# Redesigning an antibody against a Pseudonocardia Asp23 family protein

The target is an Asp23 family protein from Pseudonocardia, or one domain of it: MARVIFGDAAVARIAAAVAAEVPGVESLRPDLSQALLGLVGAEPVRGATAAVREGRAEVVLTVVTTLGHNPRDLCVAVQRAVAERLRRETGLVATVTVTVADILL

The starting antibody Fv, numbered sequentially along its heavy (HC) and light (LC) chains, is: VH: QVQLQQPGAELVRPGASVKLSCKASGYTFTDYAMNWFKQRPDQGLEWIGRINIEYDVAHYNQKFKDKAILTVDRSSSTAYMQLSSLTSEDSAVYYCTRYLINRLTYSPFDYWGQGTSVTVSS VL: DVVMTQTPLSLPVSLGDQASISCRSSQTTNKYGGYYILHWYLQKPGQSPKLLIYKVSNLASGVPDRFSGSGSGTDFTLKISRVEAEDLGVYFCSQRYGASWTFGGGTKLEIK

Predicted structure:
């Protein structure tokens, strides 16, 4: 019996790719908190961090949107899309936190 | 001078696999996802899936999740689609086309490869 | 799954005629920032598709202004005010629904 084990970076890459494809997401952006955590030695994934523990994932995403999108609705759409994909692809139950770092005109 | 280069034709036997290539040039490869479409003469265009180049992550149409595998070689700016367990239903023209990511996900498919004609016959 | 239905399947015209092509979605496409993610493509014989109209009504670069697009909700229309020989081919509408893309079955614009 061989199991695929998904590490933090793999989960972060999946989450970032899904988030980048949600309509209304202009881009993903690292924030200052991620810059400080980069000293832990993991290779950063632009706009996403993940911590995987015992069938669960804690995912933080930082996105940029444009004027004309409801930020709350956008965050919900991103949270749903990422959680659904992670469950289907990895079997992990994800807690997804989405931060809107900027709204472009 | 954006270009997406695809081989013109592939002749394959039933039950085999084929790996189709799409070589990109003239733009920043990692800013885009590469999308793949199937076109049969009587059936129009079917979206197979896309691969986000920066993150190396694919998303598939449910109909094709057991048929197609999308991969990328960033060093050669080439995207690949492997089709497995080929049958006559897989005979079609297959296109690659780019889709801008991380700037506005409303982007259309603005550049298309010339297509690869796959013929599955004994 | 979302289905895109184009009518007519074949549209025979004379050069100089007005042409109108309809695209209907089985479900309303998502609208983000005031935009439907609905595009039109023209595929001439032996060629790959070429972008014609994006986001319902915006002409792609180099597309003449005899082309126009309109619509909302589930019903979208492409019009050609005066058909020219270079306009012949198969027209496709497309939309994004969730993470997926769906194309209509096509409308063949051809000479009577």

All structures and binding effects here are computed, not measured.

## HC Tyr55 to Trp, LC Tyr32 to Leu, LC Ile37 to Thr

Does this variant bind more tightly or loosely than the starting template?

Result: Far more loosely, by prediction. In the template, HC Tyr55 rests against target Ala16, Ala17 and Val45 and hydrogen-bonds to the target's Arg46 backbone, while both LC residues touch target Pro23. The variant has no reliable pose, and no single replacement can be blamed.

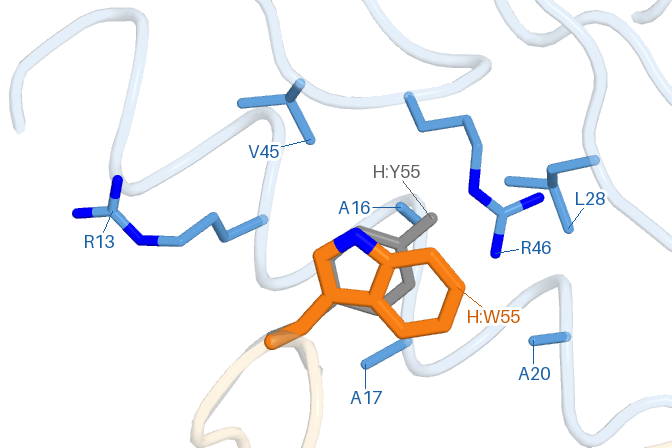
HC Tyr55 (gray) to Trp (orange), overlaid on the template pose near target Ala16, Ala17, Val45 and Arg46 (blue). Throughout, dashed lines are the polar contacts of just the one model drawn; the discussion ignores those that don't recur across predictions.

## HC Arg50 to Gly, HC Ala58 to Val, HC Ile101 to Arg

Do these replacements cost affinity?

Result: Yes, predicted affinity falls sharply. Originally, HC Arg50 forms a salt bridge with target Glu21, the HC Ala58 backbone bonds to target Arg85, and HC Ile101 touches target Ala20. Glycine cannot supply that bridge, which may contribute to the uncertain docking.

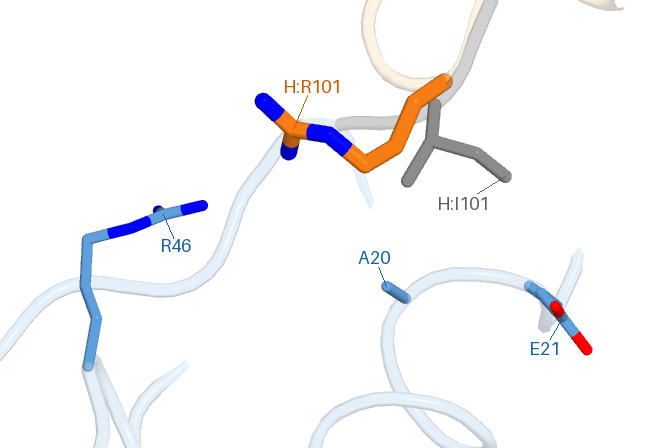
HC Ile101 to Arg, overlaid near target Ala20, Glu21 and Arg46.

## HC Ala58 to Glu, HC Tyr106 to Phe, LC Arg96 to Lys

What happens to binding?

Result: Modelled binding is greatly reduced. Phenylalanine lacks the hydroxyl of HC Tyr106, which hydrogen-bonds to target His69, and lysine may miss the bond from LC Arg96 to the target's Glu21 backbone. Without a dependable pose, these explanations are tentative.

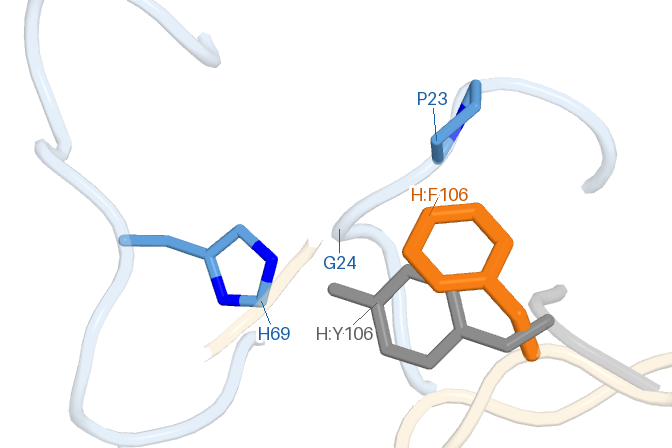
HC Tyr106 to Phe, overlaid near target Pro23, Gly24 and His69.

## HC Asn102 to Gly

Is this a gain-of-binding variant?

Result: Yes, it gains predicted binding and becomes the template. Asparagine's contact with target Ser27 gives way to a hydrogen bond between the backbones of HC Gly102 and target Ala20. Glycine's flexibility probably lets the loop settle against this helix.

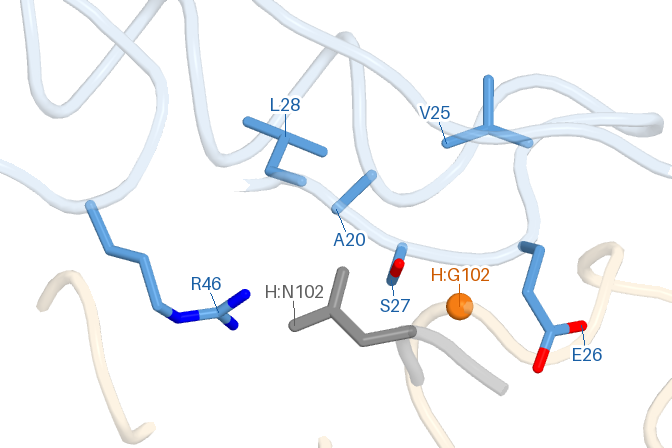
HC Asn102 to Gly, near target Ala20 and Ser27.

## HC Ile53 to Pro, HC Ile101 to Thr, LC Tyr35 to Asn

Is binding tighter or looser than the template's?

Result: Much looser, as computed, with no convincing pose. Of these residues, only HC Ile101 steadily touches the target, at Ala20 and Glu21. Threonine offers less nonpolar surface there, while proline could distort a neighbouring loop.

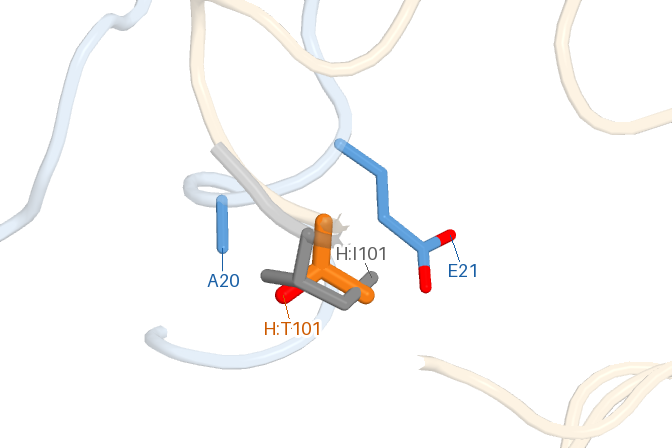
HC Ile101 to Thr, overlaid near target Ala20 and Glu21.

## HC Gly102 to Tyr, HC Thr105 to Phe, LC Tyr32 to Val

Do we lose affinity?

Result: Yes, expected affinity drops steeply, and placement becomes uncertain. Aromatic rings may crowd the places where HC Gly102 meets target Ala20 and HC Thr105 meets target Glu21. Valine also removes the LC ring lying against target Pro23.

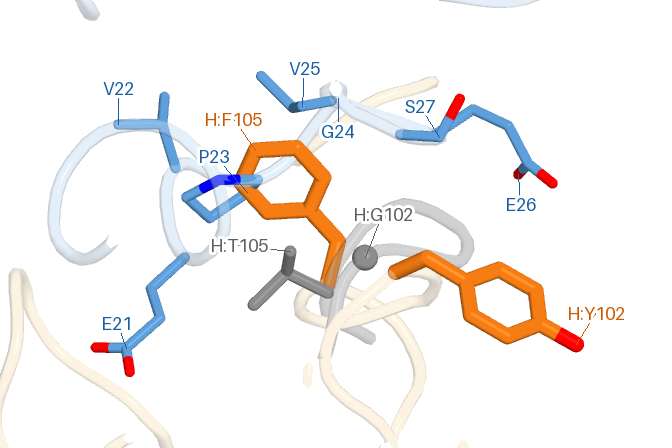
HC Thr105 to Phe and HC Gly102 to Tyr, overlaid along target Glu21 through Ser27.

## HC Arg103 to Ile, HC Leu104 to Met, LC Ile37 to Thr

How does binding respond?

Result: Predicted binding is much weaker. The pose shifts: HC Ile103 touches target Glu26 and Thr66, and its backbone bonds to target Val25 instead of Glu26. HC Met104 loses leucine's contacts with target Gly24, Val25, Glu26 and Thr66, and LC Thr37 leaves target Pro23. The new contacts apparently cannot compensate.

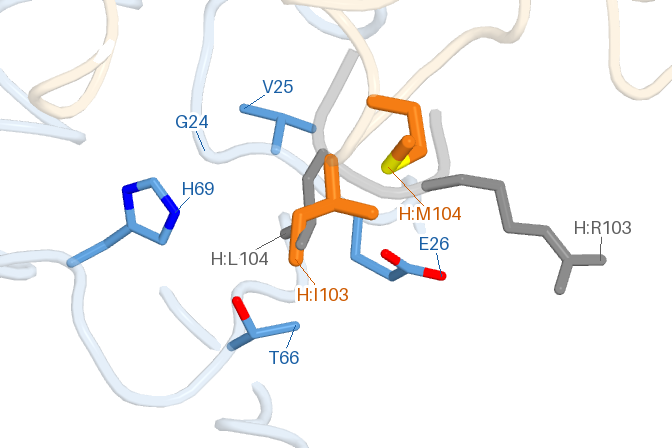
HC Arg103 to Ile and HC Leu104 to Met, near target Val25, Glu26 and Thr66.

## LC Lys31 to Leu

Does this replacement count as a gain?

Result: No, it loses modelled binding heavily. LC Lys31 has no persistent target partner, yet the variant cannot be placed reliably. The contacts do not explain why.

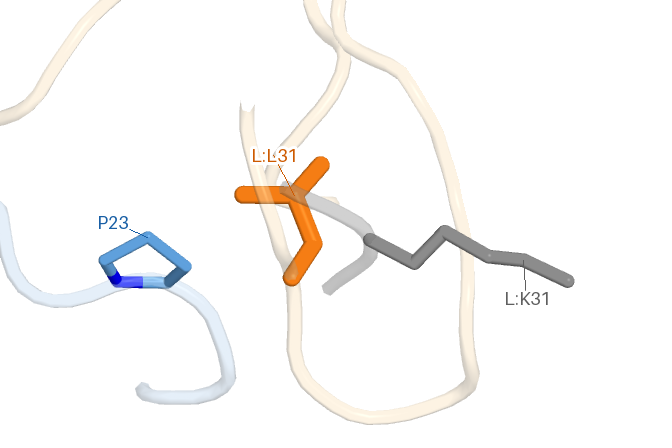
LC Lys31 to Leu, with target Pro23.

## HC Ile101 to Thr

On its own, does this replacement tighten or loosen binding?

Result: It greatly loosens predicted binding, leaving no trustworthy pose. In this template, isoleucine's packing against target Ala20 and Glu21 seems hard to replace with a smaller, polar side chain.

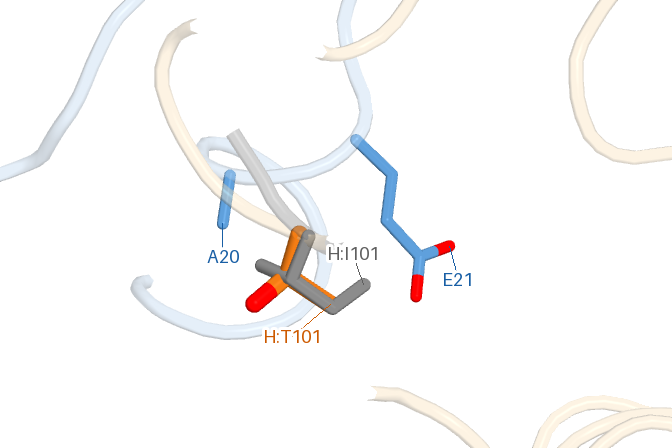
HC Ile101 to Thr, overlaid beside target Ala20 and Glu21.

## HC Gly102 to Ile, HC Arg103 to Ala, HC Tyr106 to Asn

Does affinity suffer?

Result: Yes, computed affinity plunges. The template residues hydrogen-bond to target Ala20, Glu26 and His69 respectively, the first two backbone to backbone. Branched isoleucine may disfavor the loop shape glycine allows, though the variant's pose is too uncertain to tell.

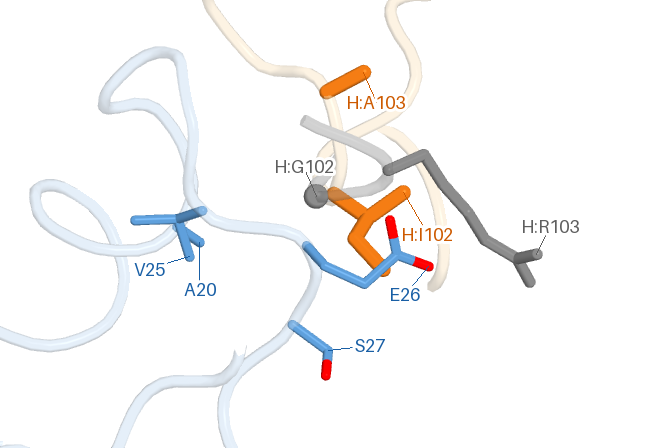
HC Gly102 to Ile and HC Arg103 to Ala, overlaid near target Ala20 and Glu26.

## HC Arg50 to Gly, HC Asn52 to Ile, LC Tyr32 to Trp

What is the consequence for binding?

Result: Predicted binding is severely reduced, and no clear pose emerges. The HC Arg50 salt bridge to target Glu21 is removed again. The other replacements may also disturb packing on target Ala17 and Pro23, so the cause is not isolated.

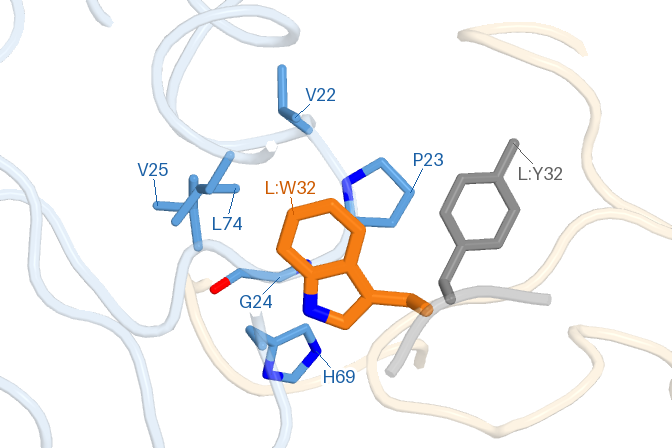
LC Tyr32 to Trp, overlaid near target Pro23 and His69.

## HC His59 to Glu, HC Ile101 to Thr, LC Ala99 to Asp

Should we call this a gain-of-binding variant?

Result: Yes, predicted binding improves, and all three replacements enter the template. Where histidine hydrogen-bonds to target Arg85, HC Glu59 forms salt bridges with target Arg85 and Arg88, matching an acid to a basic patch. HC Thr101 and the previously uninvolved LC position 99 only graze target Glu21, while LC Arg96 gains a salt bridge to it. The new charge pairs may offset the threonine, which fares badly alone.

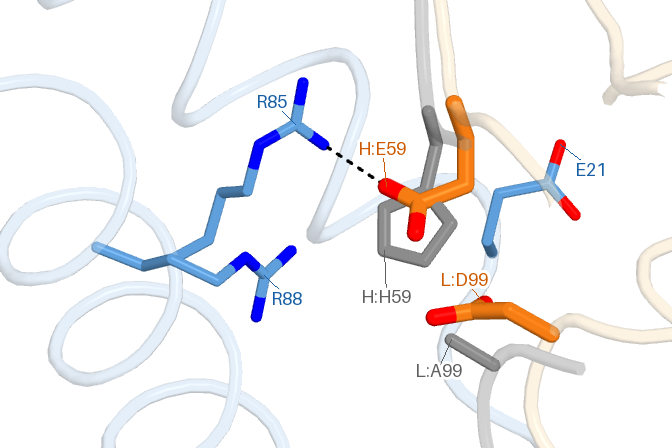
HC His59 to Glu and LC Ala99 to Asp, with target Glu21, Arg85 and Arg88.

## HC Val57 to Leu, HC Leu104 to Val, LC Arg96 to Lys

If we make these replacements, is affinity lost?

Result: Yes, modelled affinity falls a long way, without a credible pose. In the template, HC Val57 nestles against target Arg13, Ile14 and Ala17, HC Leu104 touches target Val25, and LC Arg96 pairs with target Glu21. Each replacement keeps its chemical class, suggesting that shape and reach matter too.

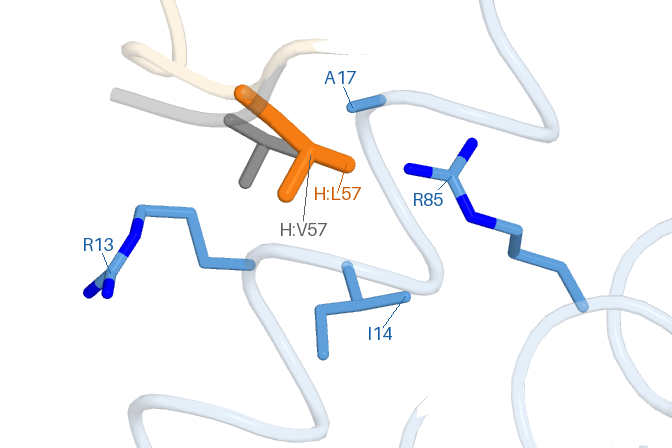
HC Val57 to Leu, near target Arg13, Ile14 and Ala17.

## HC Tyr99 to Val

Is this variant a tighter or looser binder?

Result: Looser, by prediction. HC Tyr99 hydrogen-bonds to target Glu21, whereas the short, nonpolar valine makes no lasting contact. That missing bond plausibly explains the decline.

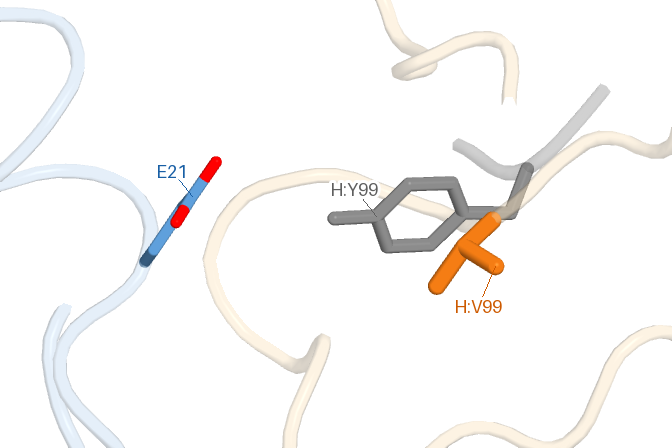
HC Tyr99 to Val, with target Glu21.

## HC Leu104 to Gly, HC Pro108 to Gly, LC Asn30 to Gly

What do these replacements do to binding?

Result: They enhance computed binding, and all join the template. Leucine's contact with target Val25 disappears, and the other two positions have no steady contact before or after. However, HC Arg103 now leans on target Glu26, and HC Tyr106 bonds to the target's Gly24 backbone. Added flexibility may help these neighbours settle.

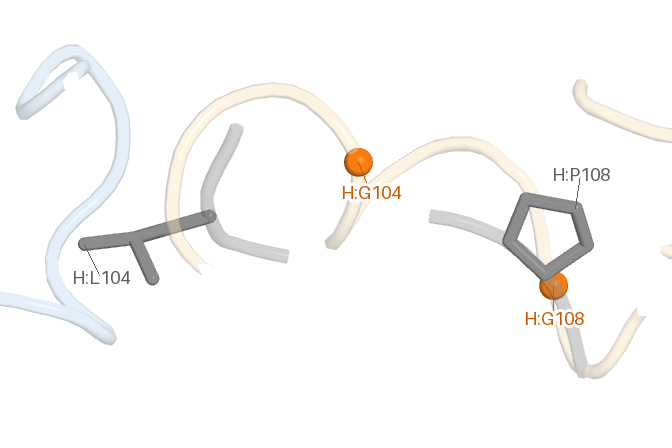
HC Leu104 to Gly and HC Pro108 to Gly, with the previous binder overlaid on the new pose.

## HC Tyr99 to Leu, LC Ser100 to Ala, LC Trp101 to Phe

Does this variant gain binding?

Result: No, it loses predicted binding by a wide margin. Target Glu21 loses its contacts with HC Tyr99 and its salt bridge with LC Arg96, which bonds to its backbone instead. HC Tyr55 also leaves target Arg13. New contacts from HC Glu59 to target Arg85 and HC Arg103 to target Val25 seem insufficient. Neither replaced LC residue steadily touches the target, before or after.

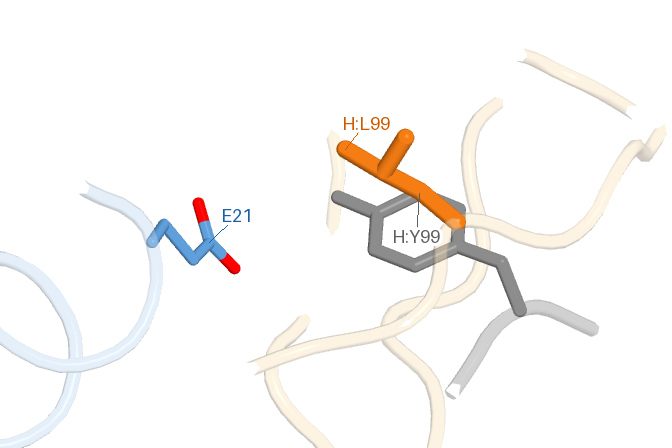
HC Tyr99 to Leu, with target Glu21.

## The final design and what the target wants

The best design carries HC His59 to Glu, Ile101 to Thr, Asn102 to Gly, Leu104 to Gly and Pro108 to Gly, plus LC Asn30 to Gly and Ala99 to Asp. Its interface is confidently modelled, and it is predicted to bind far better than the start.

Final sequence: VH: QVQLQQPGAELVRPGASVKLSCKASGYTFTDYAMNWFKQRPDQGLEWIGRINIEYDVAEYNQKFKDKAILTVDRSSSTAYMQLSSLTSEDSAVYYCTRYLTGRGTYSGFDYWGQGTSVTVSS VL: DVVMTQTPLSLPVSLGDQASISCRSSQTTGKYGGYYILHWYLQKPGQSPKLLIYKVSNLASGVPDRFSGSGSGTDFTLKISRVEAEDLGVYFCSQRYGDSWTFGGGTKLEIK

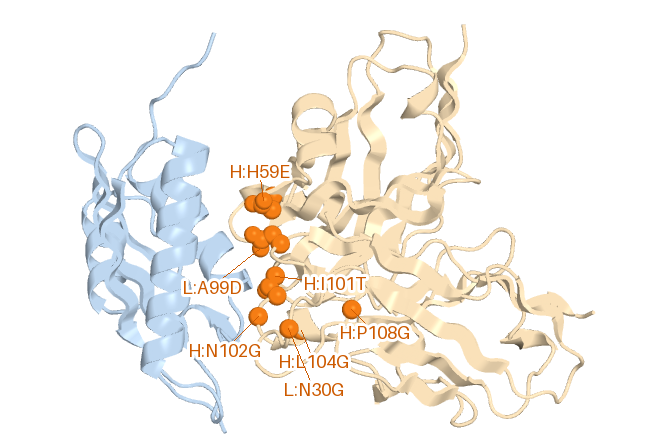
The final complex, with the target pale blue, the binder pale orange and changed side chains as orange spheres.

The predictions favor surrounding target Glu21 with positive charges and a hydroxyl, from HC Arg50, LC Arg96 and HC Tyr99. They also favor matched charges elsewhere: HC Glu59 with target Arg85 and Arg88, HC Glu54 with target Arg46, and HC Arg103 with target Glu26.

For packing, they favor aromatic HC Tyr55 and compact HC Val57 and Asn52 on the helix around target Ala17, with the rings of HC Tyr106 and LC Tyr32 against target Pro23. Glycine suits HC position 102 and, as part of a combination, HC positions 104 and 108.

They disfavor stripping partners from target Glu21, placing leucine at LC position 31, or introducing HC Thr101 alone. Bulk at HC position 102 and lysine at LC position 96 also look risky, although each appears only alongside other replacements.